A face made largely of β-strands presents a helical binder with two chemical demands. Nonpolar side chains need to be covered by partners of suitable shape, while the charged groups among them need either a countercharge or continued access to water. The target here, the periplasmic nitrate reductase component NapD from a hydrothermal vent metagenome, offers such a face, and the binder is a helical miniprotein of 93 residues. All structures and binding outcomes described here come from a structure prediction model, and none is measured experimentally.

Target sequence: MSKAKNSIDICGILVQVSEKQAQQVEGKLNAIAGVEVHGLSEDLRLVVTIEQGSQGAIVETIDGINVMSGVVSTALVYQHSESC

Starting design: SKEAKRKMIKEMAKAFVKIMAKALDEIKKAKDEDDEDYEEKIEKIMEKAAEEFKEALEEIVEEFEEDFDDLDEINYIKNHFVEQFEQFLELLQ

Modelled complex:
């Protein structure tokens, strides 16, 4: 938990959403620090990247997304962790 | 520079997820067409996605390479992204 340590932790996830709540979920995701929505697939999966200070923070963020209203499931597509 | 490295990795991750999402949509369409050769179509989609990703990574590297002292580090990161992309594609089969 050292603040002097710079980590580059990024993951990409696909967030399956309900059609009726897709825009609401997109808005909520973009409001989370380090989370960015890049599009919605035809199969109703939001293309999302998460950049945060640690793998633990990313895991907590994914857990929060999983329980969000309108989110059916999440799938981890890519994860990169690098200490600076 | 550490800021340039962070920006580069973020762009690579963004390209990864966008291209993968596109490939997933194309695979779903190929399966929905119910062609008897849909497995071959899926393989071609995956090969095309991998090529598209490699091209995107090369463009990203060109954008950031002047900000790095060690091109071996850039190539290591690029190769790591490619390896992870190909590994994920195998999970889609």
């Amino acid at each position: 938990m050292s603040k002097a340590k710079n980590s580059i932790d990024i993951c990409g996830i696909l967030v399956q959403v309900s059609e009726k709540q897709a825009q609401q979920v997109e808005g909520k995701l973009n409001a989370i620090a380090g989370v960015e929505v890049h599009g919605l697939s035809e199969d109703l999966r939001l293309v999302v990247t998460i950049e945060q200070g640690s793998q633990g923070a990313i895991v907590e963020t994914i857990d929060g997304i999983n329980v969000m209203s309108g989110v059916v499931s999440t799938a981890l597509v890519y994860q990169h962790s690098e200490s600076c | 520079s550490k800021e340039a490295k962070r920006k580069m990795i973020k762009e690579m991750a963004k390209a990864f997820v966008k291209i993968m999402a596109k490939a997933l949509d194309e695979i779903k369409k190929a399966k929905d067409e119910d062609d008897e050769d849909y497995e071959e179509k899926i393989e071609k989609i995956m090969e095309k996605a991998a090529e598209e990703f490699k091209e995107a990574l090369e463009e990203i590297v060109e954008e950031f390479e002047e900000d790095f002292d060690d091109l071996d580090e850039i190539n290591y990161i690029k190769n790591h992204f490619v390896e992870q992309f190909e590994q994920f594609l195998e999970l889609l089969q």

At the outset, binder helix 1 lies across the strands, from target I8 and C84 at one end to the loop bearing target E42 and D43 at the other. Helix 3 meets target V77 and Y78. Every substitution is made in the binder and judged against the working design, the best so far.

## Trial 1: position 80

H80M, in helix 3, is predicted to be neutral, so the working design is unchanged. The binder's histidine only grazes target Y78 and the target's own H80, and methionine keeps just the latter faint contact. A position this peripheral probably gains little from a more hydrophobic side chain.

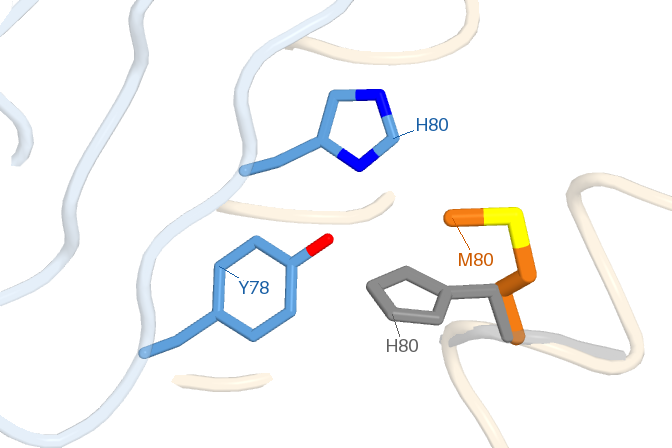
H80M near target Y78 and H80, with the old side chain in gray, the new one in orange and target residues in blue. Each close-up shows one of several predicted models, with close polar atoms joined by dashes; only those that persist from model to model count as bonds in the text.

## Trial 2: positions 13 and 18

A13E+K18R ranks worse and is set aside. Beforehand, binder A13 lies lightly against target I10, and binder K18 against target H38 and V47. The model cannot place the variant reliably, so its contacts are unknown. A carboxylate beside nonpolar I10 could be costly to strip of water, although the arginine may also contribute.

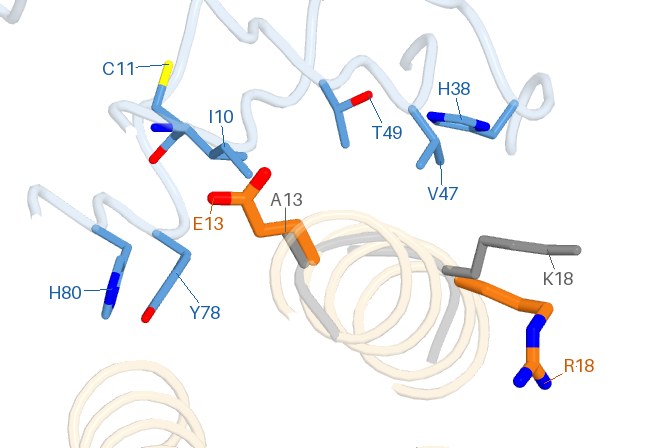
A13E+K18R laid onto the earlier design's pose, with target I10, H38, V47 and neighbouring residues.

## Trial 3: positions 2 and 29

By the model, K2S+K29R is more likely to bind, and it becomes the working design. At the start of helix 1, lysine rests against target C84, whereas serine only brushes target I8 and C84. At the far end, arginine preserves the salt bridge to target E42. Its guanidinium group may engage the carboxylate more effectively, but the two substitutions cannot be credited separately.

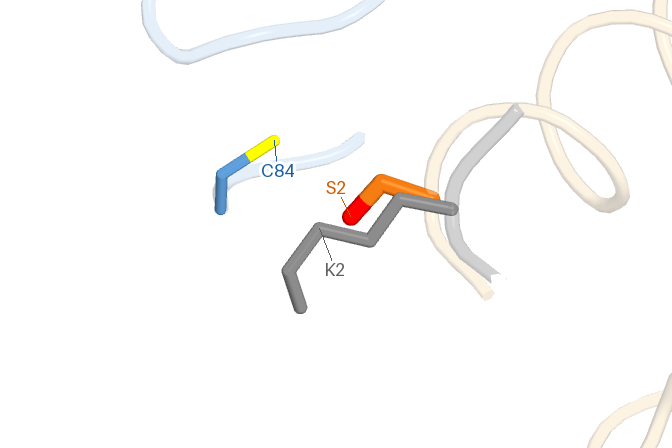
K2S beside target C84.

## Trial 4: positions 10 and 84

K10A+Q84E is predicted to be deleterious and is dropped. Binder K10 had formed a salt bridge with target E36, while binder Q84 lay against target Y78 and hydrogen-bonded to the backbone of target Q79. The variant has no dependable modelled placement. Removing a positive charge and adding a negative one plausibly suits this acid-rich site poorly.

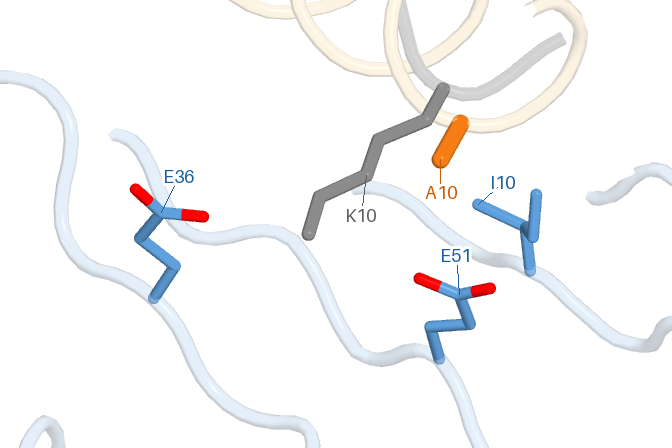
K10A with target I10, E36 and E51.

## Trial 5: positions 2 and 24

S2M+L24M ranks better, and both substitutions are carried forward. Methionine at position 2 turns a glancing approach to target I8 and C84 into real packing. Methionine at 24 does the same with target L14 and R45, which leucine scarcely reached. Long, flexible side chains can close gaps at the ends of a helix, though either one might account for the gain.

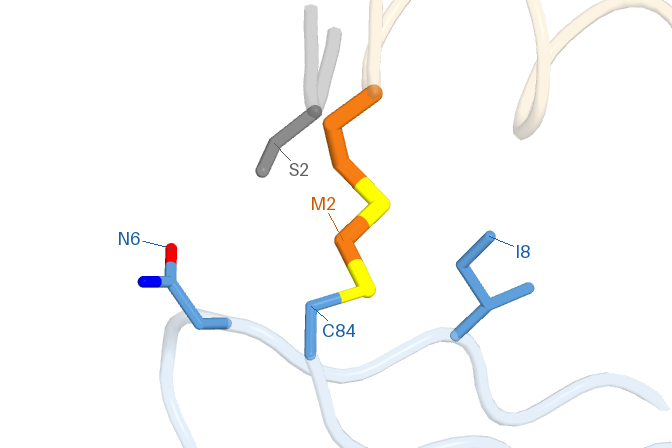
S2M with target N6, I8 and C84.

## Trial 6: position 6

R6K makes the design less likely to bind, by the model, so arginine stays. Both side chains lie against target I8 and form a salt bridge with target E51. With lysine, however, the hydrogen bond to the backbone of target S7 disappears. Charge alone seems insufficient here: arginine's broad, hydrogen-rich head can serve an acid and a backbone carbonyl together.

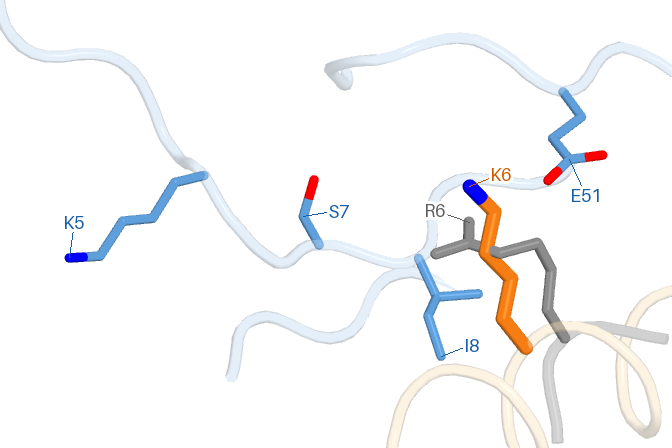
R6K among target K5, S7, I8 and E51.

## Trial 7: position 16

F16W ranks far worse and is not kept. Tryptophan meets the same target residues as phenylalanine, V77 and Y78. Elsewhere, binder Q84 loses contact with target Y78, and binder M24 with target R45. The larger ring may disturb the seating of both helices, a cost that its own contacts do not reveal.

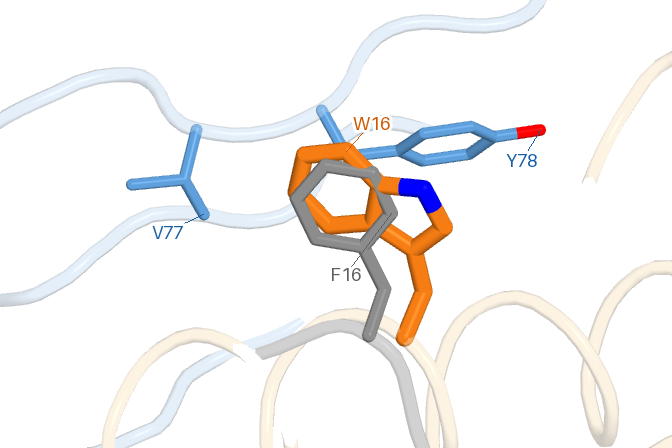
F16W against target V77 and Y78.

## Trial 8: position 24

M24Q leaves the ranking about level, and the working design retains methionine. Glutamine gives up the contact with target L14 but stays against target R45 and adds a hydrogen bond to it. Polar bonding appears to compensate for lost nonpolar contact, as can happen where the two kinds of surface adjoin.

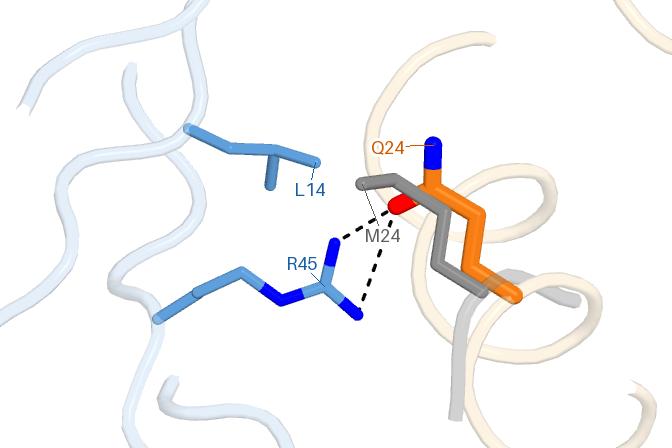
M24Q beside target L14 and R45.

## Trial 9: position 17

V17T, midway along helix 1, is predicted to be beneficial and joins the working design. Threonine keeps valine's contacts with target G12, V47 and V77 and also reaches target L14. Farther along, binder D25 gains a hydrogen bond to target S41, while binder M24 slips away from target R45. No hydrogen bond from the new hydroxyl to the target appears, so the benefit may come from a subtle resettling of the helix.

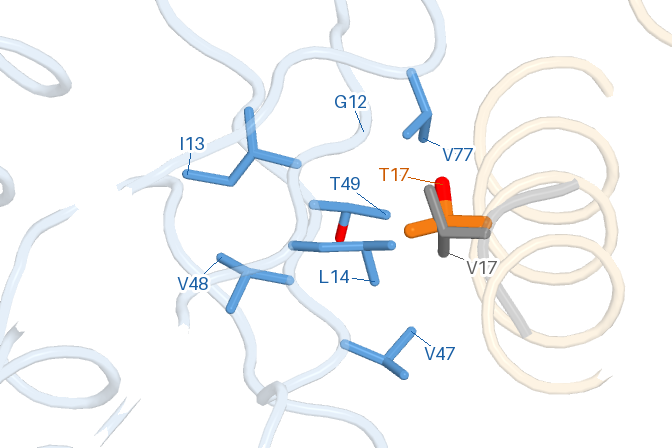
V17T over target G12, L14, V47, V77 and adjacent residues.

## Trial 10: positions 10 and 25

K10T+D25N is predicted to be strongly deleterious and is discarded. Threonine touches target I10 and hydrogen-bonds to target E51, but lysine's salt bridges to target E36 and E51 are gone. Asparagine loses aspartate's salt bridge to target R45 and its hydrogen bonds to target S41 and the E42 backbone. Binder T17 also parts from target G12 and L14. Neutralizing these charges apparently loosens helix 1, though the share due to each is unresolved.

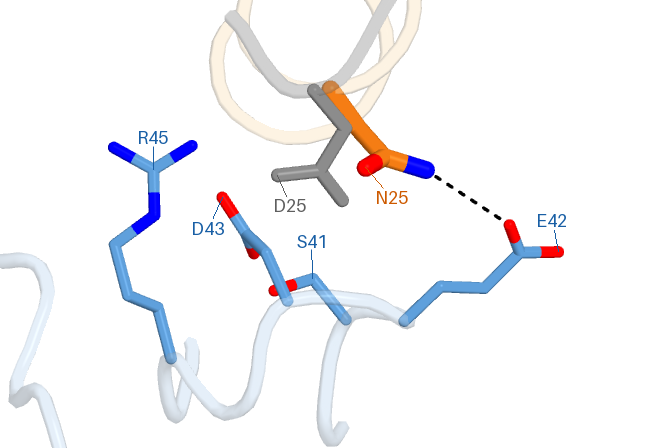
D25N near target S41, E42, D43 and R45.

## Trial 11: position 14

With K14R, the design is much less likely to bind, by the model, and lysine is retained. Arginine keeps the contact with target H38, hydrogen-bonds to it and adds a salt bridge to target E36. Meanwhile, binder T17 leaves target L14, and binder D25 loses its bond to target S41. The attractive local bonds may come at the expense of the helix's overall fit.

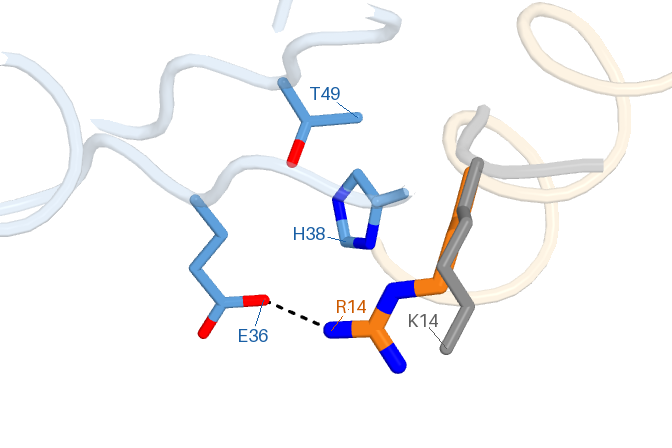
K14R with target E36, H38 and T49.

## Trial 12: position 81

F81A ranks far better and is adopted. Phenylalanine in helix 3 had pressed against target Y78, which alanine hardly reaches. Yet helix 1 gains contacts, binder K18 with target H38 and binder M24 with target R45, although binder D25 now approaches the similarly charged target E42. One reading is that the bulky ring had been preventing the binder from settling, so that giving up this contact improves the fit elsewhere.

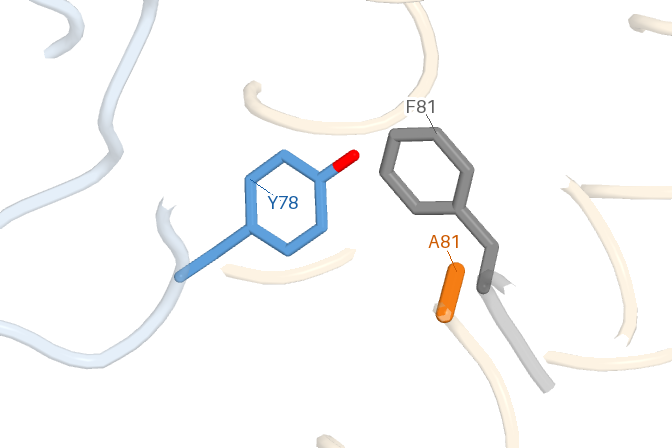
F81A next to target Y78.

## Trial 13: positions 46 and 80

M46K+H80D is predicted to be beneficial, and the working design takes both substitutions. Neither position 46, in helix 2, nor position 80, in helix 3, touches the target consistently before or after. The contacts therefore offer no explanation, and the effect may lie in the binder's own fold or surface charge.

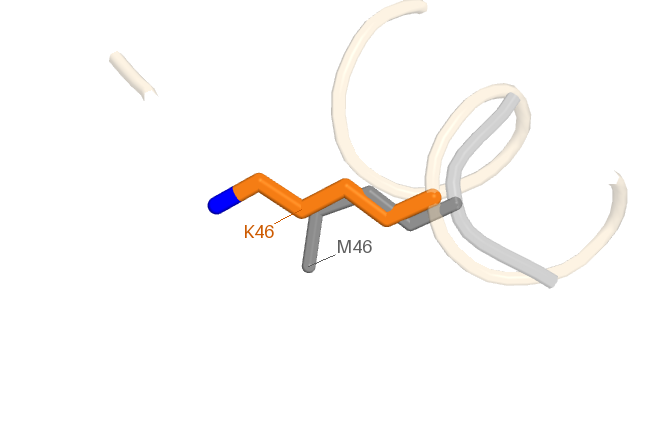
M46K, with no target residue close enough to be drawn.

## Trial 14: positions 16 and 81

The pair F16P+A81H ranks worse and is left behind. Proline forfeits phenylalanine's hold on target V77 and Y78, while histidine brings position 81 back against Y78. Binder M20 now reaches target V77. Proline lacks the amide hydrogen that a helix needs, making it a natural suspect, but renewed bulk at 81 could also hurt.

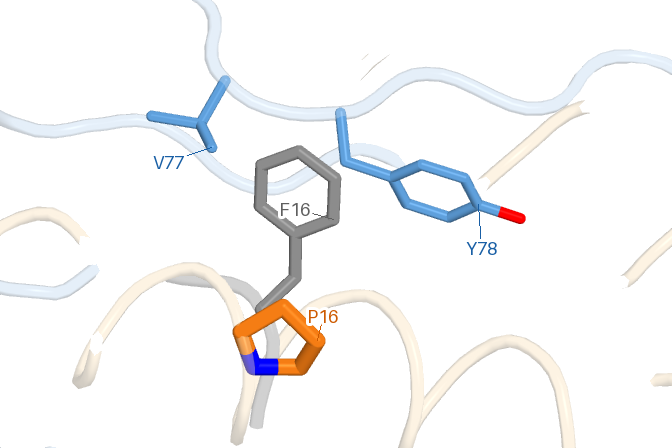
F16P beside target V77 and Y78.

## Trial 15: positions 14 and 81

By the model, K14L+A81E is less likely to bind, so neither substitution is kept. Leucine meets target H38 as lysine did, and glutamate lies against target Y78 and hydrogen-bonds to it. However, binder I9 loses Y78, binder T17 loses target V77, and binder D25 trades its bond to the target E42 backbone for a salt bridge with target R45. The result fits a preference for a small residue at 81, but the lost charge at 14 may matter too.

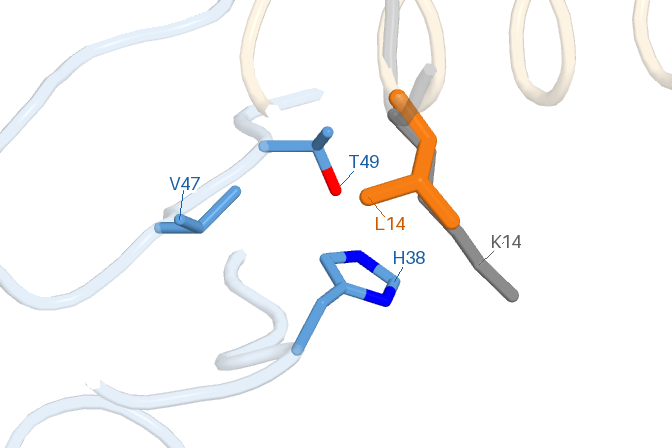
K14L with target H38, V47 and T49.

## Trial 16: positions 13 and 73

A13Q+E73D ranks much worse and is rejected. Alanine had rested against target Y78. Glutamine extends to target I10 and C11 as well, hydrogen-bonding to the backbone from I10 to G12, while binder I9 loses Y78. Aspartate at 73 remains near target E82, acid beside acid as before. Crowding at position 13 is a plausible cause, consistent with trial 2, although neither trial isolates it.

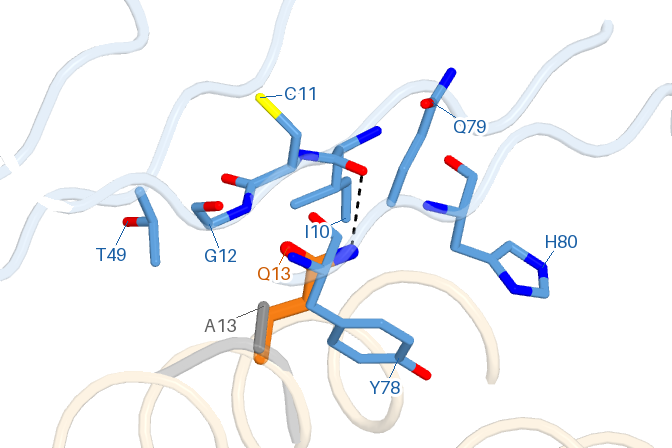
A13Q with target I10, C11, G12, Y78 and surrounding residues.

## Trial 17: position 73

E73L is predicted to be neutral, and glutamate remains in the working design. Leucine removes the negative charge near target E82 but finds no lasting partner on the target, and binder I9 loses contact with target Y78. The repulsion may be weak, as is common between charges that water can screen.

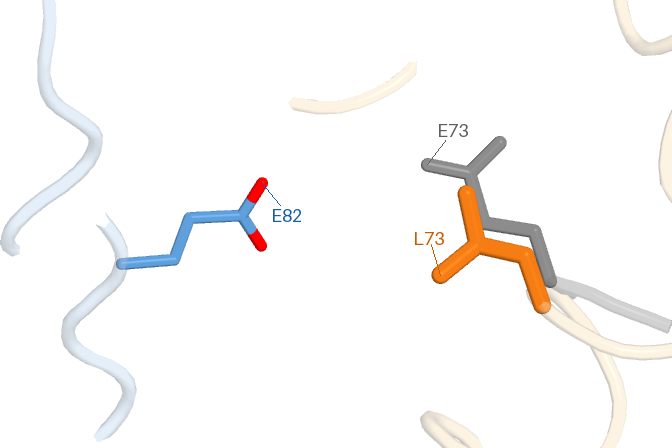
E73L near target E82.

## Trial 18: positions 9 and 29

I9S+R29I is predicted to be deleterious and is not adopted. Isoleucine at 9 spans target I8, I10, Y78 and H80, of which serine retains only H80. Isoleucine at 29 cannot reproduce arginine's salt bridge to target E42, and binder K10 also loses its bridge to target E51. Each substitution mismatches its surroundings, one polar on a nonpolar patch and the other nonpolar beside an acid, so either could explain the decline.

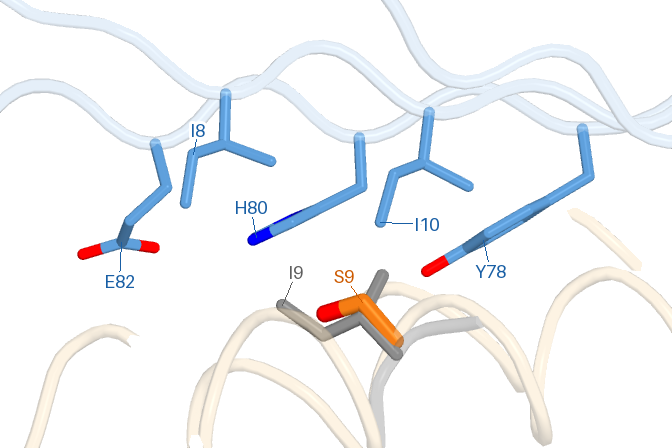
I9S with target I8, I10, Y78, H80 and E82.

## The resulting design

The best design overall is the one reached in trial 13. It differs from the start by K2M+V17T+L24M+K29R+M46K+H80D+F81A, ranks far better, and has a confidently predicted interface.

Final design: SMEAKRKMIKEMAKAFTKIMAKAMDEIKRAKDEDDEDYEEKIEKIKEKAAEEFKEALEEIVEEFEEDFDDLDEINYIKNDAVEQFEQFLELLQ

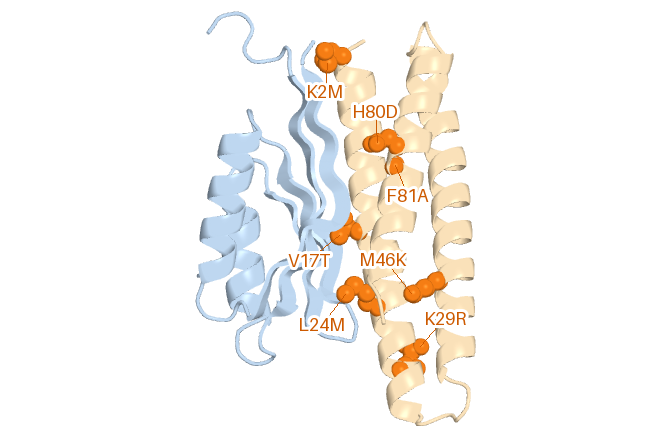
The whole final complex, with the target in pale blue, the binder in pale orange and side chains that differ from the start as orange spheres.

## What this target wants

The predictions favor a closely seated helix 1 with nonpolar side chains of moderate size. Binder M2 and I9 cover the region around target I8, while F16 and, from helix 3, F88 meet target V77. Binder T17 suits the patch of target L14, V47 and V77 better than valine does. Position 24 accepts methionine or glutamine beside target R45.

Around this core, the favored design answers the target's acids with bases: binder K5 for target E82, R6 for E51, K10 for E36 and E51, and R29 for E42. Arginine and lysine are not interchangeable, since the model prefers arginine at 6 and lysine at 14. Binder D25 and Q84 add hydrogen bonds to the target backbone, though the case for them, as for I9, K10 and R29, rests on paired substitutions.

Near target Y78, the predictions favor restraint: alanine at 81, probably alanine at 13, and phenylalanine rather than tryptophan at 16. The changes to avoid are added bulk at these positions, proline within helix 1, and removal of paired charges. A new hydrogen bond or salt bridge appears worthwhile only if the rest of the binder stays well seated.